# An antibody Fv against a bacterial cold shock protein

The target was probable cold shock protein A, from bacteria: MTITGTVKWFNAEKGFGFIARADGPDVFVHYSGIIGQGFRSLAEDDRVQFEISQGKRGPQAVQVQRVEATVGAAAGSSDSG

The starting design was an antibody Fv: VH: EVQLVQSGAEVKKPGASVKVSCKASGYGFTYSAYYWVRQAPGQGLEWIGEIDLAAGTINFNEKFKSRATLTVDTSTSTAYLELSSLRSEDTAVYYCARTYFEHYWGQGTLVTVSS VL: DIQMTQSPSSLSASVGDRVTITCKASQNVYNNLAWFQQKPGKAPKGLIYSASTLQSGVPSRFSGSGSGTDFTLTISSLQPEDFATYYCQQDFYSPSTFGQGTKVEIK

Here is the predicted structure of the unmutated complex.
């Protein structure tokens, strides 16, 4: 089951962090759960999709990958006060 | 550079215990998982258990769970395996290994259990 | 427990040959697959972690591929120092488990 969430924090030096989601507690993510080549890392506020699996580290995010933004980039005209 | 240096060979009688040390050098000791593997003469690799300092978890192969203890001493960067109630079939080379992205192995510690 | 089955159990090859070793997991281990080389009397040496990422200091003739249940280690041009036994390991599930090994011998 694929879930979407937002990276709360990820410490690239330590190789783990947490993903926030709407429908439950934050989900632990270890670097080994991130899809990709080479050094696997995430950034705060990245939108991601993932699955939750019960492994040796308990429940954790697996198959983690960034999701593409589907909304238009032209929405940046608002003035902030 | 990562290095794992294990304690020396041990000869034990059945029923005794052994404690093997594994001193780690290099970066990331407190972010790592340390696992232990044994290899009987002419055999493959058998995972004993691990202590994962990043996740805060300890896991054992059920075969060893009642007899094995894994600990770490962070002040000396040393991981330990203690195996109790030794039998002759526990004769093997015992390896520690560290994973922090990459996997590194100690040189091995021969434990011989004989009457 | 997750069974890891390597193929072949042994092979003979000549220097310069391309060598392929496969590892099959009994269930999905995602990309939590490592490859090791072991020479007689020596500790295993890490080659590949996370299925496809080469460890520092390992020659580029080694590569890993696959995900889920089916994984491959490839040596693109076998060298004299590559004659050894190779093991795969899954480390997602407890207990972590190794394949039975593949012995690569000189022809």
């Amino acid at each position: 089951m694929t879930i979407t969430g937002t990276v709360k924090w990820f410490n690239a030096e330590k190789g783990f962090g947490f993903i926030a989601r709407a429908d439950g507690p934050d989900v632990f993510v270890h670097y080994s759960g991130i899809i990709g080549q080479g050094f696997r890392s995430l950034a705060e506020d990245d939108r991601v999709q993932f699955e939750i699996s019960q492994g040796k580290r308990g429940p954790q995010a697996v198959q983690v990958q960034r999701v593409e933004a589907t909304v238009g980039a032209a929405a940046g005209s608002s003035d902030s006060g | 550079e990562v290095q794992l240096v294990q304690s020396g060979a041990e000869v034990k009688k059945p029923g005794a215990s052994v404690k093997v040390s594994c001193k780690a050098s290099g970066y990331g000791f407190t972010y790592s998982a340390y696992y232990w593997v044994r290899q009987a003469p002419g055999q493959g690799l058998e995972w004993i258990g691990e202590i994962d300092l990043a996740a805060g978890t300890i896991n054992f192969n059920e075969k060893f769970k009642s007899r094995a203890t894994l600990t770490v001493d962070t002040s000396t960067s040393t991981a330990y395996l203690e195996l109790s109630s030794l039998r002759s079939e526990d004769t093997a080379v015992y390896y520690c290994a560290r994973t922090y992205f990459e996997h590194y192995w100690g040189q091995g510690t021969l434990v011989t259990v004989s009457s | 427990d997750i069974q890891m089955t390597q193929s072949p159990s042994s092979l003979s090859a000549s220097v310069g040959d391309r060598v392929t070793i496969t590892c099959k997991a009994s269930q999905n281990v995602y990309n939590n697959l490592a490859w090791f080389q072991q020479k007689p009397g020596k500790a295993p040496k890490g080659l590949i972690y996370s299925a496809s990422t080469l460890q520092s200091g390992v020659p580029s003739r080694f590569s890993g591929s696959g995900s889920g249940t089916d994984f491959t280690l490839t040596i693109s041009s076998l060298q004299p120092e590559d004659f050894a036994t190779y093991y795969c390991q899954q480390d997602f599930y407890s207990p972590s488990t190794f394949g039975q090994g593949t012995k690569v011998e000189i022809k």

The site spanned several target strands, their connecting loops and a short helix. Heavy-chain CDR-H1 met target E13 and K14, CDR-H2 met target F16, F28, K56 and R57, and CDR-H3 reached from target E13 to Y31 and F39. The light-chain loops lay along target S53 to K56 and also reached target S32, R40, Q60, V62 and Q63. Numbering is sequential along each chain. All structures and outcomes were computed, not measured.

## The light-chain CDR-L2 and CDR-L3 loops

The first candidate carried light-chain S50F/S94R. Light-chain S50 had hydrogen-bonded to target R40, and light-chain S94 had rested against target K56. With these mutations, the binder was predicted to bind far less tightly than the starting design. No reliable complex emerged, so the cause was uncertain, although a lost hydrogen bond or a positive charge beside target K56 could have contributed.

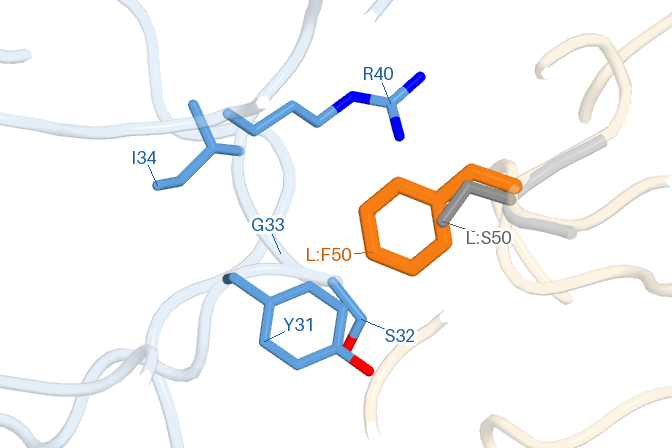
Light-chain S50F, overlaid on the earlier pose near target Y31, S32 and R40, with the old side chain gray, the new one orange and target residues blue. Dashes in these pictures mark polar contacts in a single prediction; some don't hold up in repeat predictions, and the text doesn't count them.

The next candidate combined heavy-chain D52K with light-chain S50D/Y93P/S94R. Besides the same two serines, it replaced an aspartate paired with target R57 and a tyrosine that skirted target S53 to K56. The predicted effect on binding was strongly unfavorable, and again the binder could not be placed reliably. Light-chain S94R was common to both candidates, but neither isolated it.

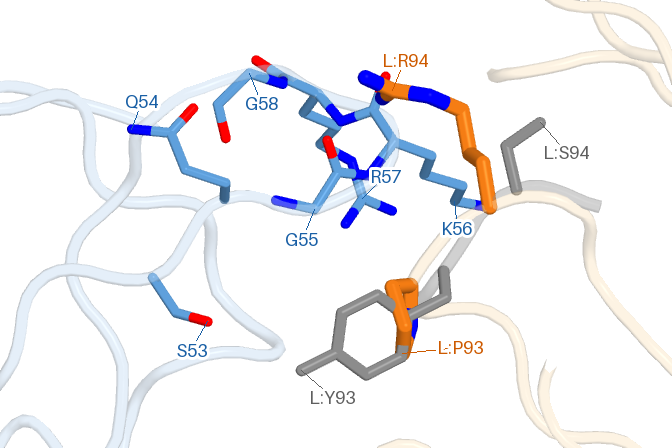
Light-chain Y93P/S94R, overlaid on the earlier pose beside target S53 to G58.

Light-chain S52Q lengthened a side chain that only grazed target Q37. I judged it neutral for predicted binding, and the starting design was kept. Although light-chain D91 gained a salt bridge to target K56, the glutamine itself still only grazed target Q37, suggesting that extra length offered little here.

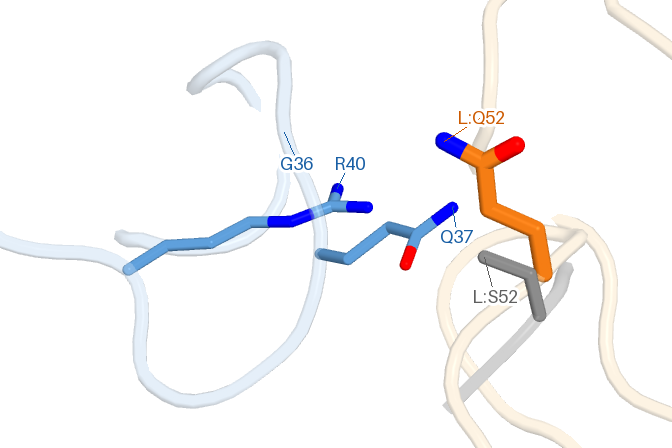
Light-chain S52Q beside target G36, Q37 and R40.

## The aromatic face and the interface rim

Heavy-chain A55L enlarged an alanine that lay against target F28 and R57. With leucine, the binder was predicted to bind more tightly, and this became the best design so far. The leucine kept both contacts and also reached target F16, probably covering the exposed aromatic surface better than a methyl group could. Elsewhere, light-chain T53 and D91 gained bonds to target R40 and K56, respectively, while heavy-chain D52, A54 and N59 lost contacts, including the salt bridge to target R57.

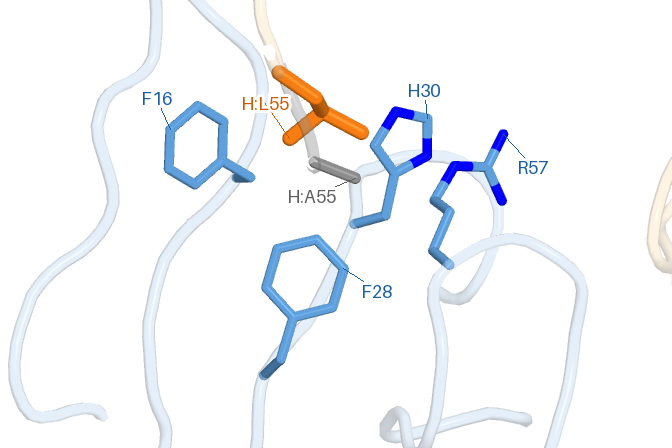
Heavy-chain A55L among target F16, F28, H30 and R57.

Heavy-chain Y31N and light-chain S52N were then added together. The tyrosine had lain against target E13 and K14 and hydrogen-bonded to the former, whereas the serine had hardly reached target Q37. The computed effect on binding was favorable, and both mutations were carried forward. Heavy-chain N31 made only slight contact, but light-chain N52 hydrogen-bonded to target R40, and light-chain T53 settled against target G38. The shorter amide may have suited target R40 better than glutamine had, though the gain could not be assigned to either mutation alone.

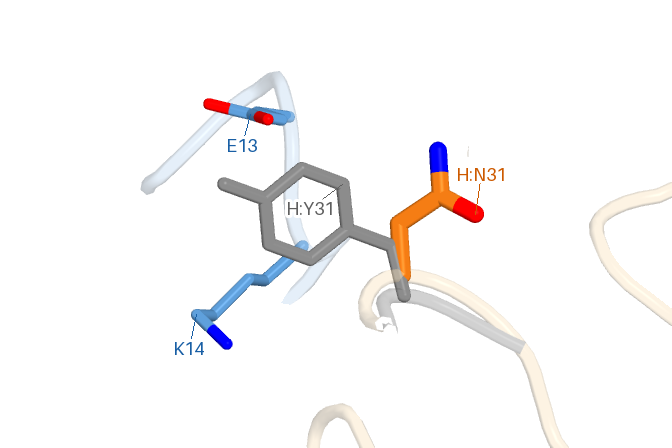
Heavy-chain Y31N beside target E13 and K14.

## The helix and the K56 loop of the target

Heavy-chain F101E was paired with light-chain N31H. The phenylalanine had contacted target Y31, F39 and R40, and the asparagine had hydrogen-bonded to the backbone of target I34. I rated the pair neutral for modelled binding, and it was not retained. The glutamate kept the backbone bond to target Y31 and bound target R40 through a salt bridge and a hydrogen bond, while the histidine bonded to target S32, I34, R40 and Q63. These gains were perhaps offset by lost packing against target F39 and lost hydrogen bonds from light-chain N32 and N52.

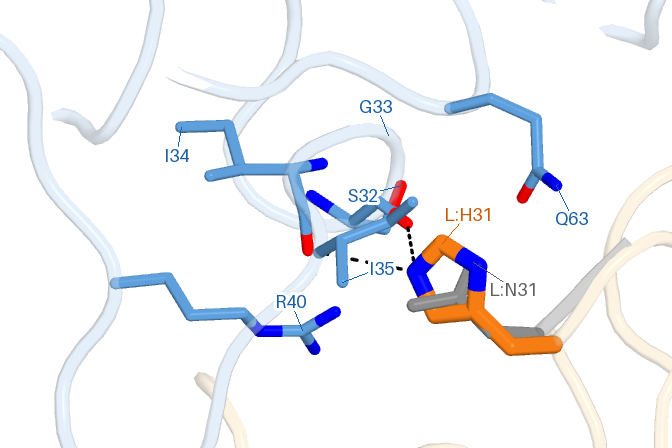
Light-chain N31H near target S32 to I35, R40 and Q63.

Light-chain S94V replaced a serine that by now only brushed target K56. With valine, the binder was expected to bind about as tightly, so serine stayed. Both the valine and heavy-chain E50 gained packing against that lysine, which apparently added little.

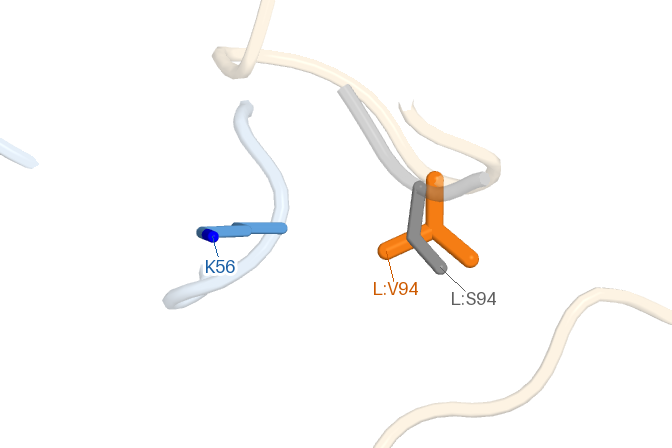
Light-chain S94V beside target K56.

Heavy-chain Y100I came with light-chain S50A. The tyrosine had bonded to the backbone of target A12 and E13 and leaned on target E13 and Y31; the serine had scarcely met target R40. The predicted effect was essentially null, and neither mutation was kept. The isoleucine contacted target K14 and bonded through its backbone to target Y31, as the alanine did to target R40. New packing nearby may have balanced the loss of the tyrosine's hydrogen bonds and others from CDR-L1.

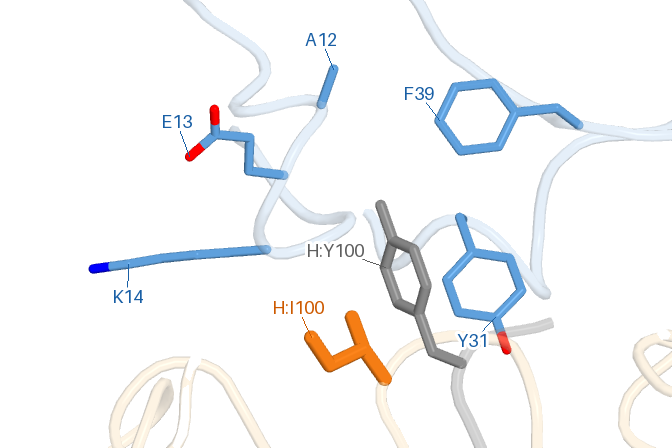
Heavy-chain Y100I near target A12 to K14, Y31 and F39.

Heavy-chain Y100L replaced the same tyrosine, this time alongside light-chain F92T. The phenylalanine had lain across target S53, Q54, G55, Q60 and V62, with a bond between its backbone and that of target K56. I counted this candidate a large loss for predicted binding. It yielded no dependable complex, but since an aliphatic residue had just been tolerated at heavy-chain position 100, removal of the light-chain ring seemed the likelier cause.

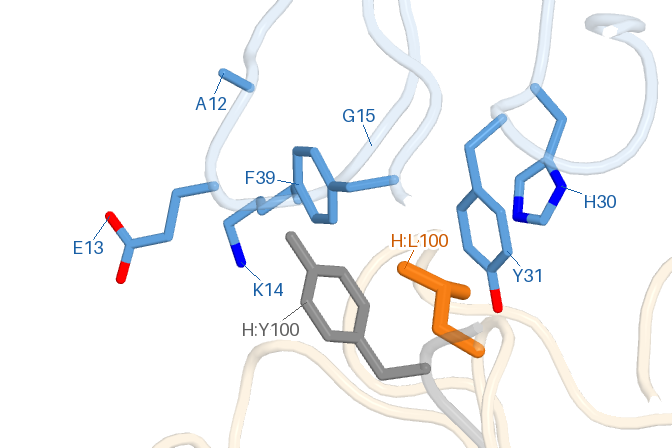
Heavy-chain Y100L, overlaid on the earlier pose near target A12 to G15, Y31 and F39.

Light-chain F92L changed that ring again, together with heavy-chain N31D at a position in faint contact with target E13 and K14. With both, the binder was predicted to bind less tightly than the best design so far. The aspartate formed a salt bridge to target K14, and the leucine preserved the backbone bond to target K56 but lost the ring's packing. Light-chain Y93 also replaced light-chain Y30 in bonding to target S53. The result again suggested, without isolating it, a preference for a broad aromatic side chain at light-chain position 92.

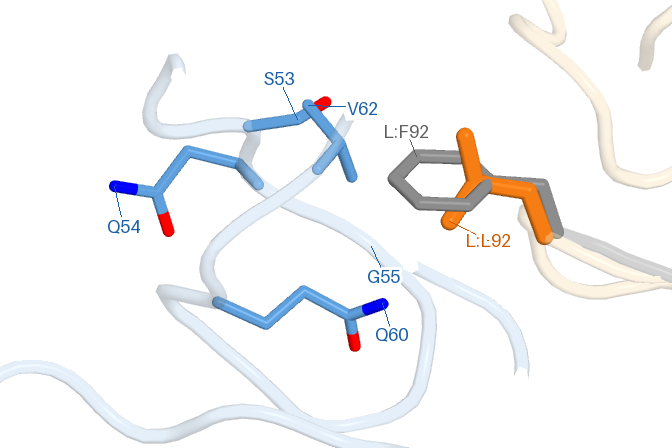
Light-chain F92L against target S53 to G55, Q60 and V62.

Heavy-chain E50R reversed the charge of a residue that formed a salt bridge with target K56. Its computed effect on binding was strongly unfavorable. There was no trustworthy pose to inspect, but the mutation plausibly turned attraction into repulsion beside target K56 and R57.

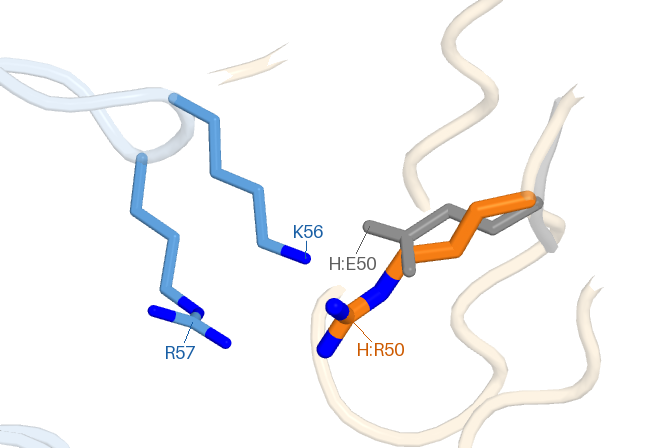
Heavy-chain E50R, overlaid on the earlier pose beside target K56 and R57.

## The heavy-chain CDR-H1 and CDR-H3 loops

Heavy-chain N31S shortened the asparagine at the edge of target E13 and K14. I considered it neutral for predicted binding, and asparagine remained. The serine bonded to the backbone of target E13, and the backbone of heavy-chain T30 bonded to target K14. Such peripheral hydrogen bonds may do little more than replace bonds to water.

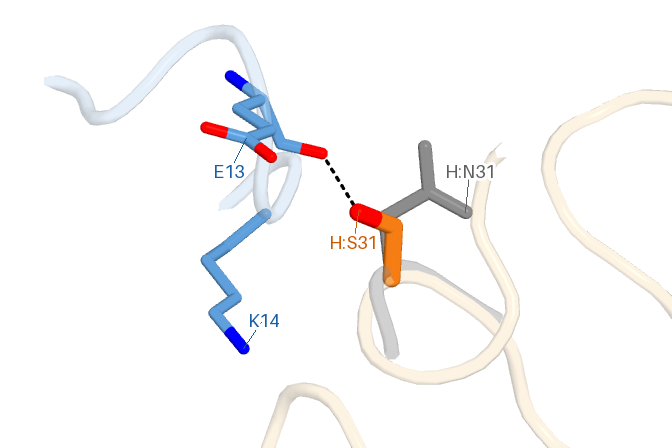
Heavy-chain N31S beside target E13 and K14.

Heavy-chain G28T/T99S/Y100G/F101Y altered both loops. Of the original residues, the glycine had no stable contact, the threonine grazed target Y31, and the tyrosine and phenylalanine together engaged target A12, E13, Y31, F39 and R40. With these mutations, the binder was predicted to bind more tightly, making it the best design so far.

Heavy-chain T28, S99 and G100 made little or no contact. Heavy-chain Y101, however, lay against target G15, Y31 and F39, kept the backbone bond to target Y31, and hydrogen-bonded to the backbone of target A12 and R40. Light-chain N52 and T53 also gained bonds to the backbone of target G36 and G38, respectively. The new hydroxyl probably bridged two target loops, perhaps helped by the adjacent glycine, although this candidate could not separate the mutations.

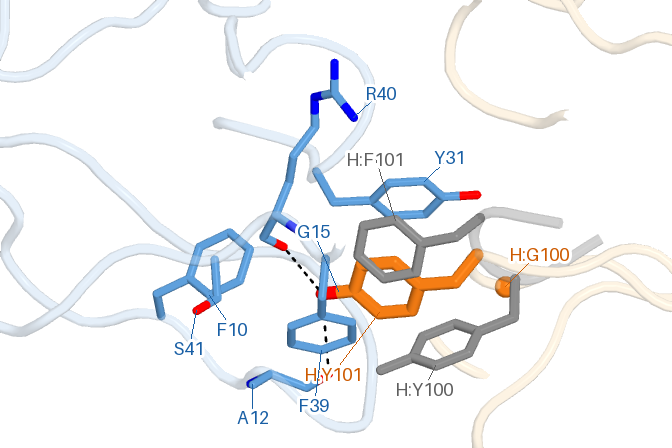
Heavy-chain Y100G/F101Y among target A12, G15, Y31, F39 and R40.

## The flanks of the site

Light-chain Y49K/S94G replaced a framework tyrosine in light contact with target Y31, G38 and F39, and the serine bordering target K56. The predicted effect was strongly unfavorable. The lysine made no stable contact, the glycine stayed marginal, and the backbone bond to target Y31 shifted from heavy-chain Y101 to G100. These modest changes did not explain so large a loss.

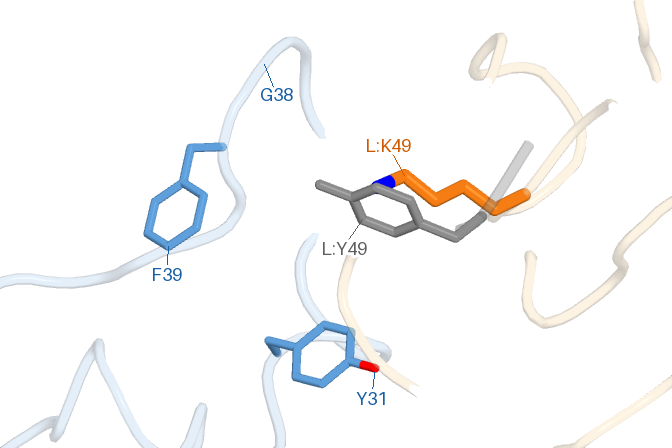
Light-chain Y49K near target Y31, G38 and F39.

Heavy-chain A54V/N59W was combined with light-chain N31E/S94Q. Heavy-chain A54 had rested on target K14, light-chain N31 had bonded to the backbone of target I34, and the other two residues had brushed target K56. I rated the combination a severe loss for modelled binding. Yet the valine added target F16, the glutamate paired with target R40 and the glutamine lay against target K56; only the tryptophan stayed marginal. Lost bonds from light-chain N31, T53 and D91 to target I34, R40 and R57, respectively, may have outweighed these additions.

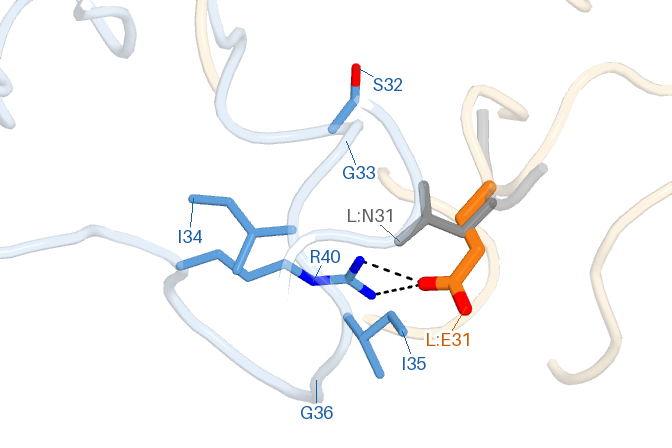
Light-chain N31E near target S32 to G36 and R40.

## The pocket beside target Y31 and F39

Heavy-chain Y101W replaced the tyrosine that linked the backbone of target A12 and R40. With tryptophan, the binder was predicted to bind far less tightly. The larger ring contacted target G15, Y31, F39 and R40, but the position lost its hydrogen bonds, including the one from its backbone to target Y31. The indole was probably too bulky to sit as the phenol had.

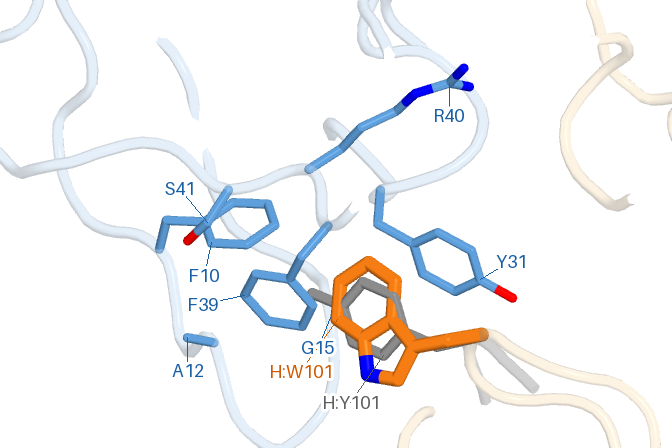
Heavy-chain Y101W among target A12, G15, Y31, F39 and R40.

Heavy-chain Y101R exchanged the same bridging tyrosine for a flexible, charged residue. The computed effect was about null, and tyrosine was retained. Arginine reproduced the bonds to target A12, Y31 and R40 and lay against target Y31 and F39, although light-chain T53 lost its bond to target R40. This implied that reaching the target backbone mattered more than aromaticity.

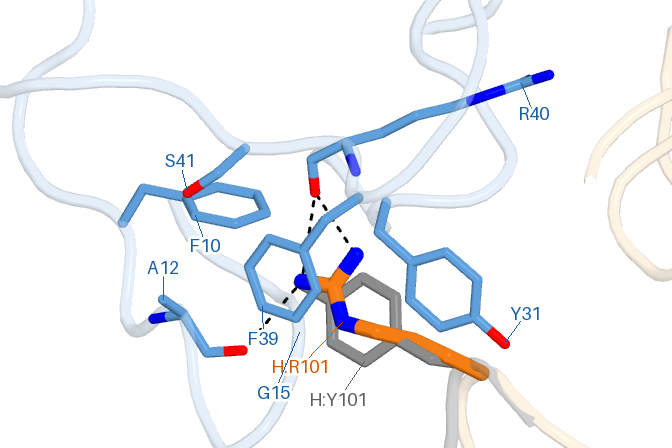
Heavy-chain Y101R among target A12, G15, Y31, F39 and R40.

Heavy-chain Y101I put a branched, nonpolar side chain in that tyrosine's place. I judged it a loss for predicted binding, though a smaller one than with tryptophan. Isoleucine kept the packing against target Y31 and F39 and the backbone bond to the former, but could not bridge target A12 and R40. Light-chain N31, N52 and T53 also lost hydrogen bonds. The surviving backbone bond may have limited the damage.

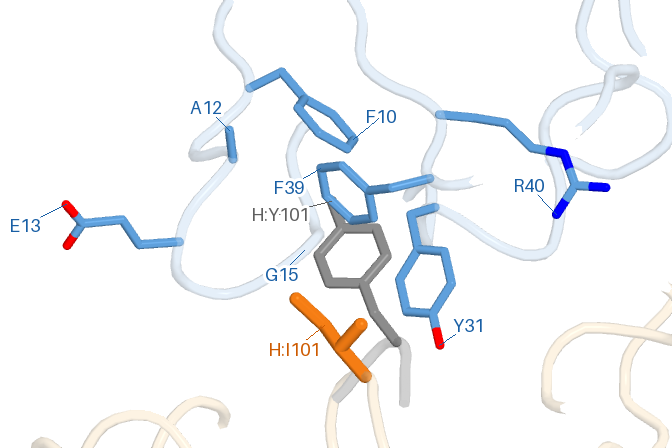
Heavy-chain Y101I among target A12, G15, Y31, F39 and R40.

## The interface as a whole

The best design overall carried heavy-chain G28T/Y31N/A55L/T99S/Y100G/F101Y and light-chain S52N. Its interface was modelled with confidence, and it was predicted to bind far better than the starting design.

Its sequence was: VH: EVQLVQSGAEVKKPGASVKVSCKASGYTFTNSAYYWVRQAPGQGLEWIGEIDLALGTINFNEKFKSRATLTVDTSTSTAYLELSSLRSEDTAVYYCARSGYEHYWGQGTLVTVSS VL: DIQMTQSPSSLSASVGDRVTITCKASQNVYNNLAWFQQKPGKAPKGLIYSANTLQSGVPSRFSGSGSGTDFTLTISSLQPEDFATYYCQQDFYSPSTFGQGTKVEIK

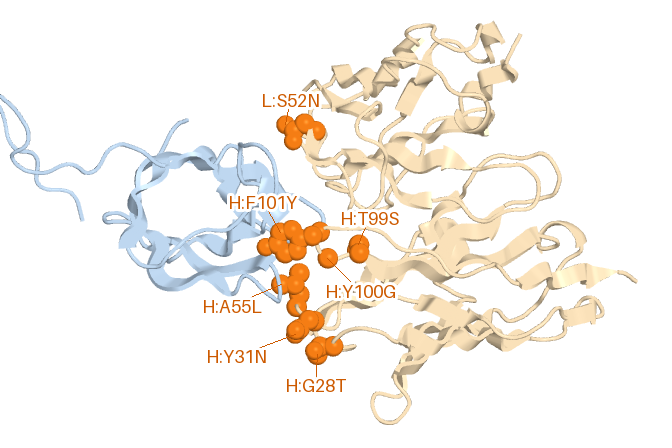
The final complex, with the target pale blue, the binder pale orange and side chains that differ from the start as orange spheres.

The predictions favored a binder that combined hydrophobic packing with hydrogen bonds to the target backbone. Leucine suited heavy-chain position 55, over target F16 and F28, and phenylalanine appeared to suit light-chain position 92, over target S53 to G55, Q60 and V62. Heavy-chain position 101 did best with tyrosine or arginine, each able to lie against target Y31 and F39 while bonding to the backbone of target A12 and R40. Acidic heavy-chain E50 and light-chain D91 complemented the basic loop bearing target K56 and R57, and the small polar light-chain N52 and T53 engaged target G36, G38 and R40.

The predictions disfavored a positive charge at heavy-chain position 50, and tryptophan or isoleucine at heavy-chain position 101. Less certainly, because the mutations came in combination, they argued against shrinking light-chain F92, placing arginine at light-chain position 94, or introducing light-chain Y49K/S94G. Extra contacts at the rim, as at heavy-chain position 31 and light-chain position 94, brought no predicted gain on their own.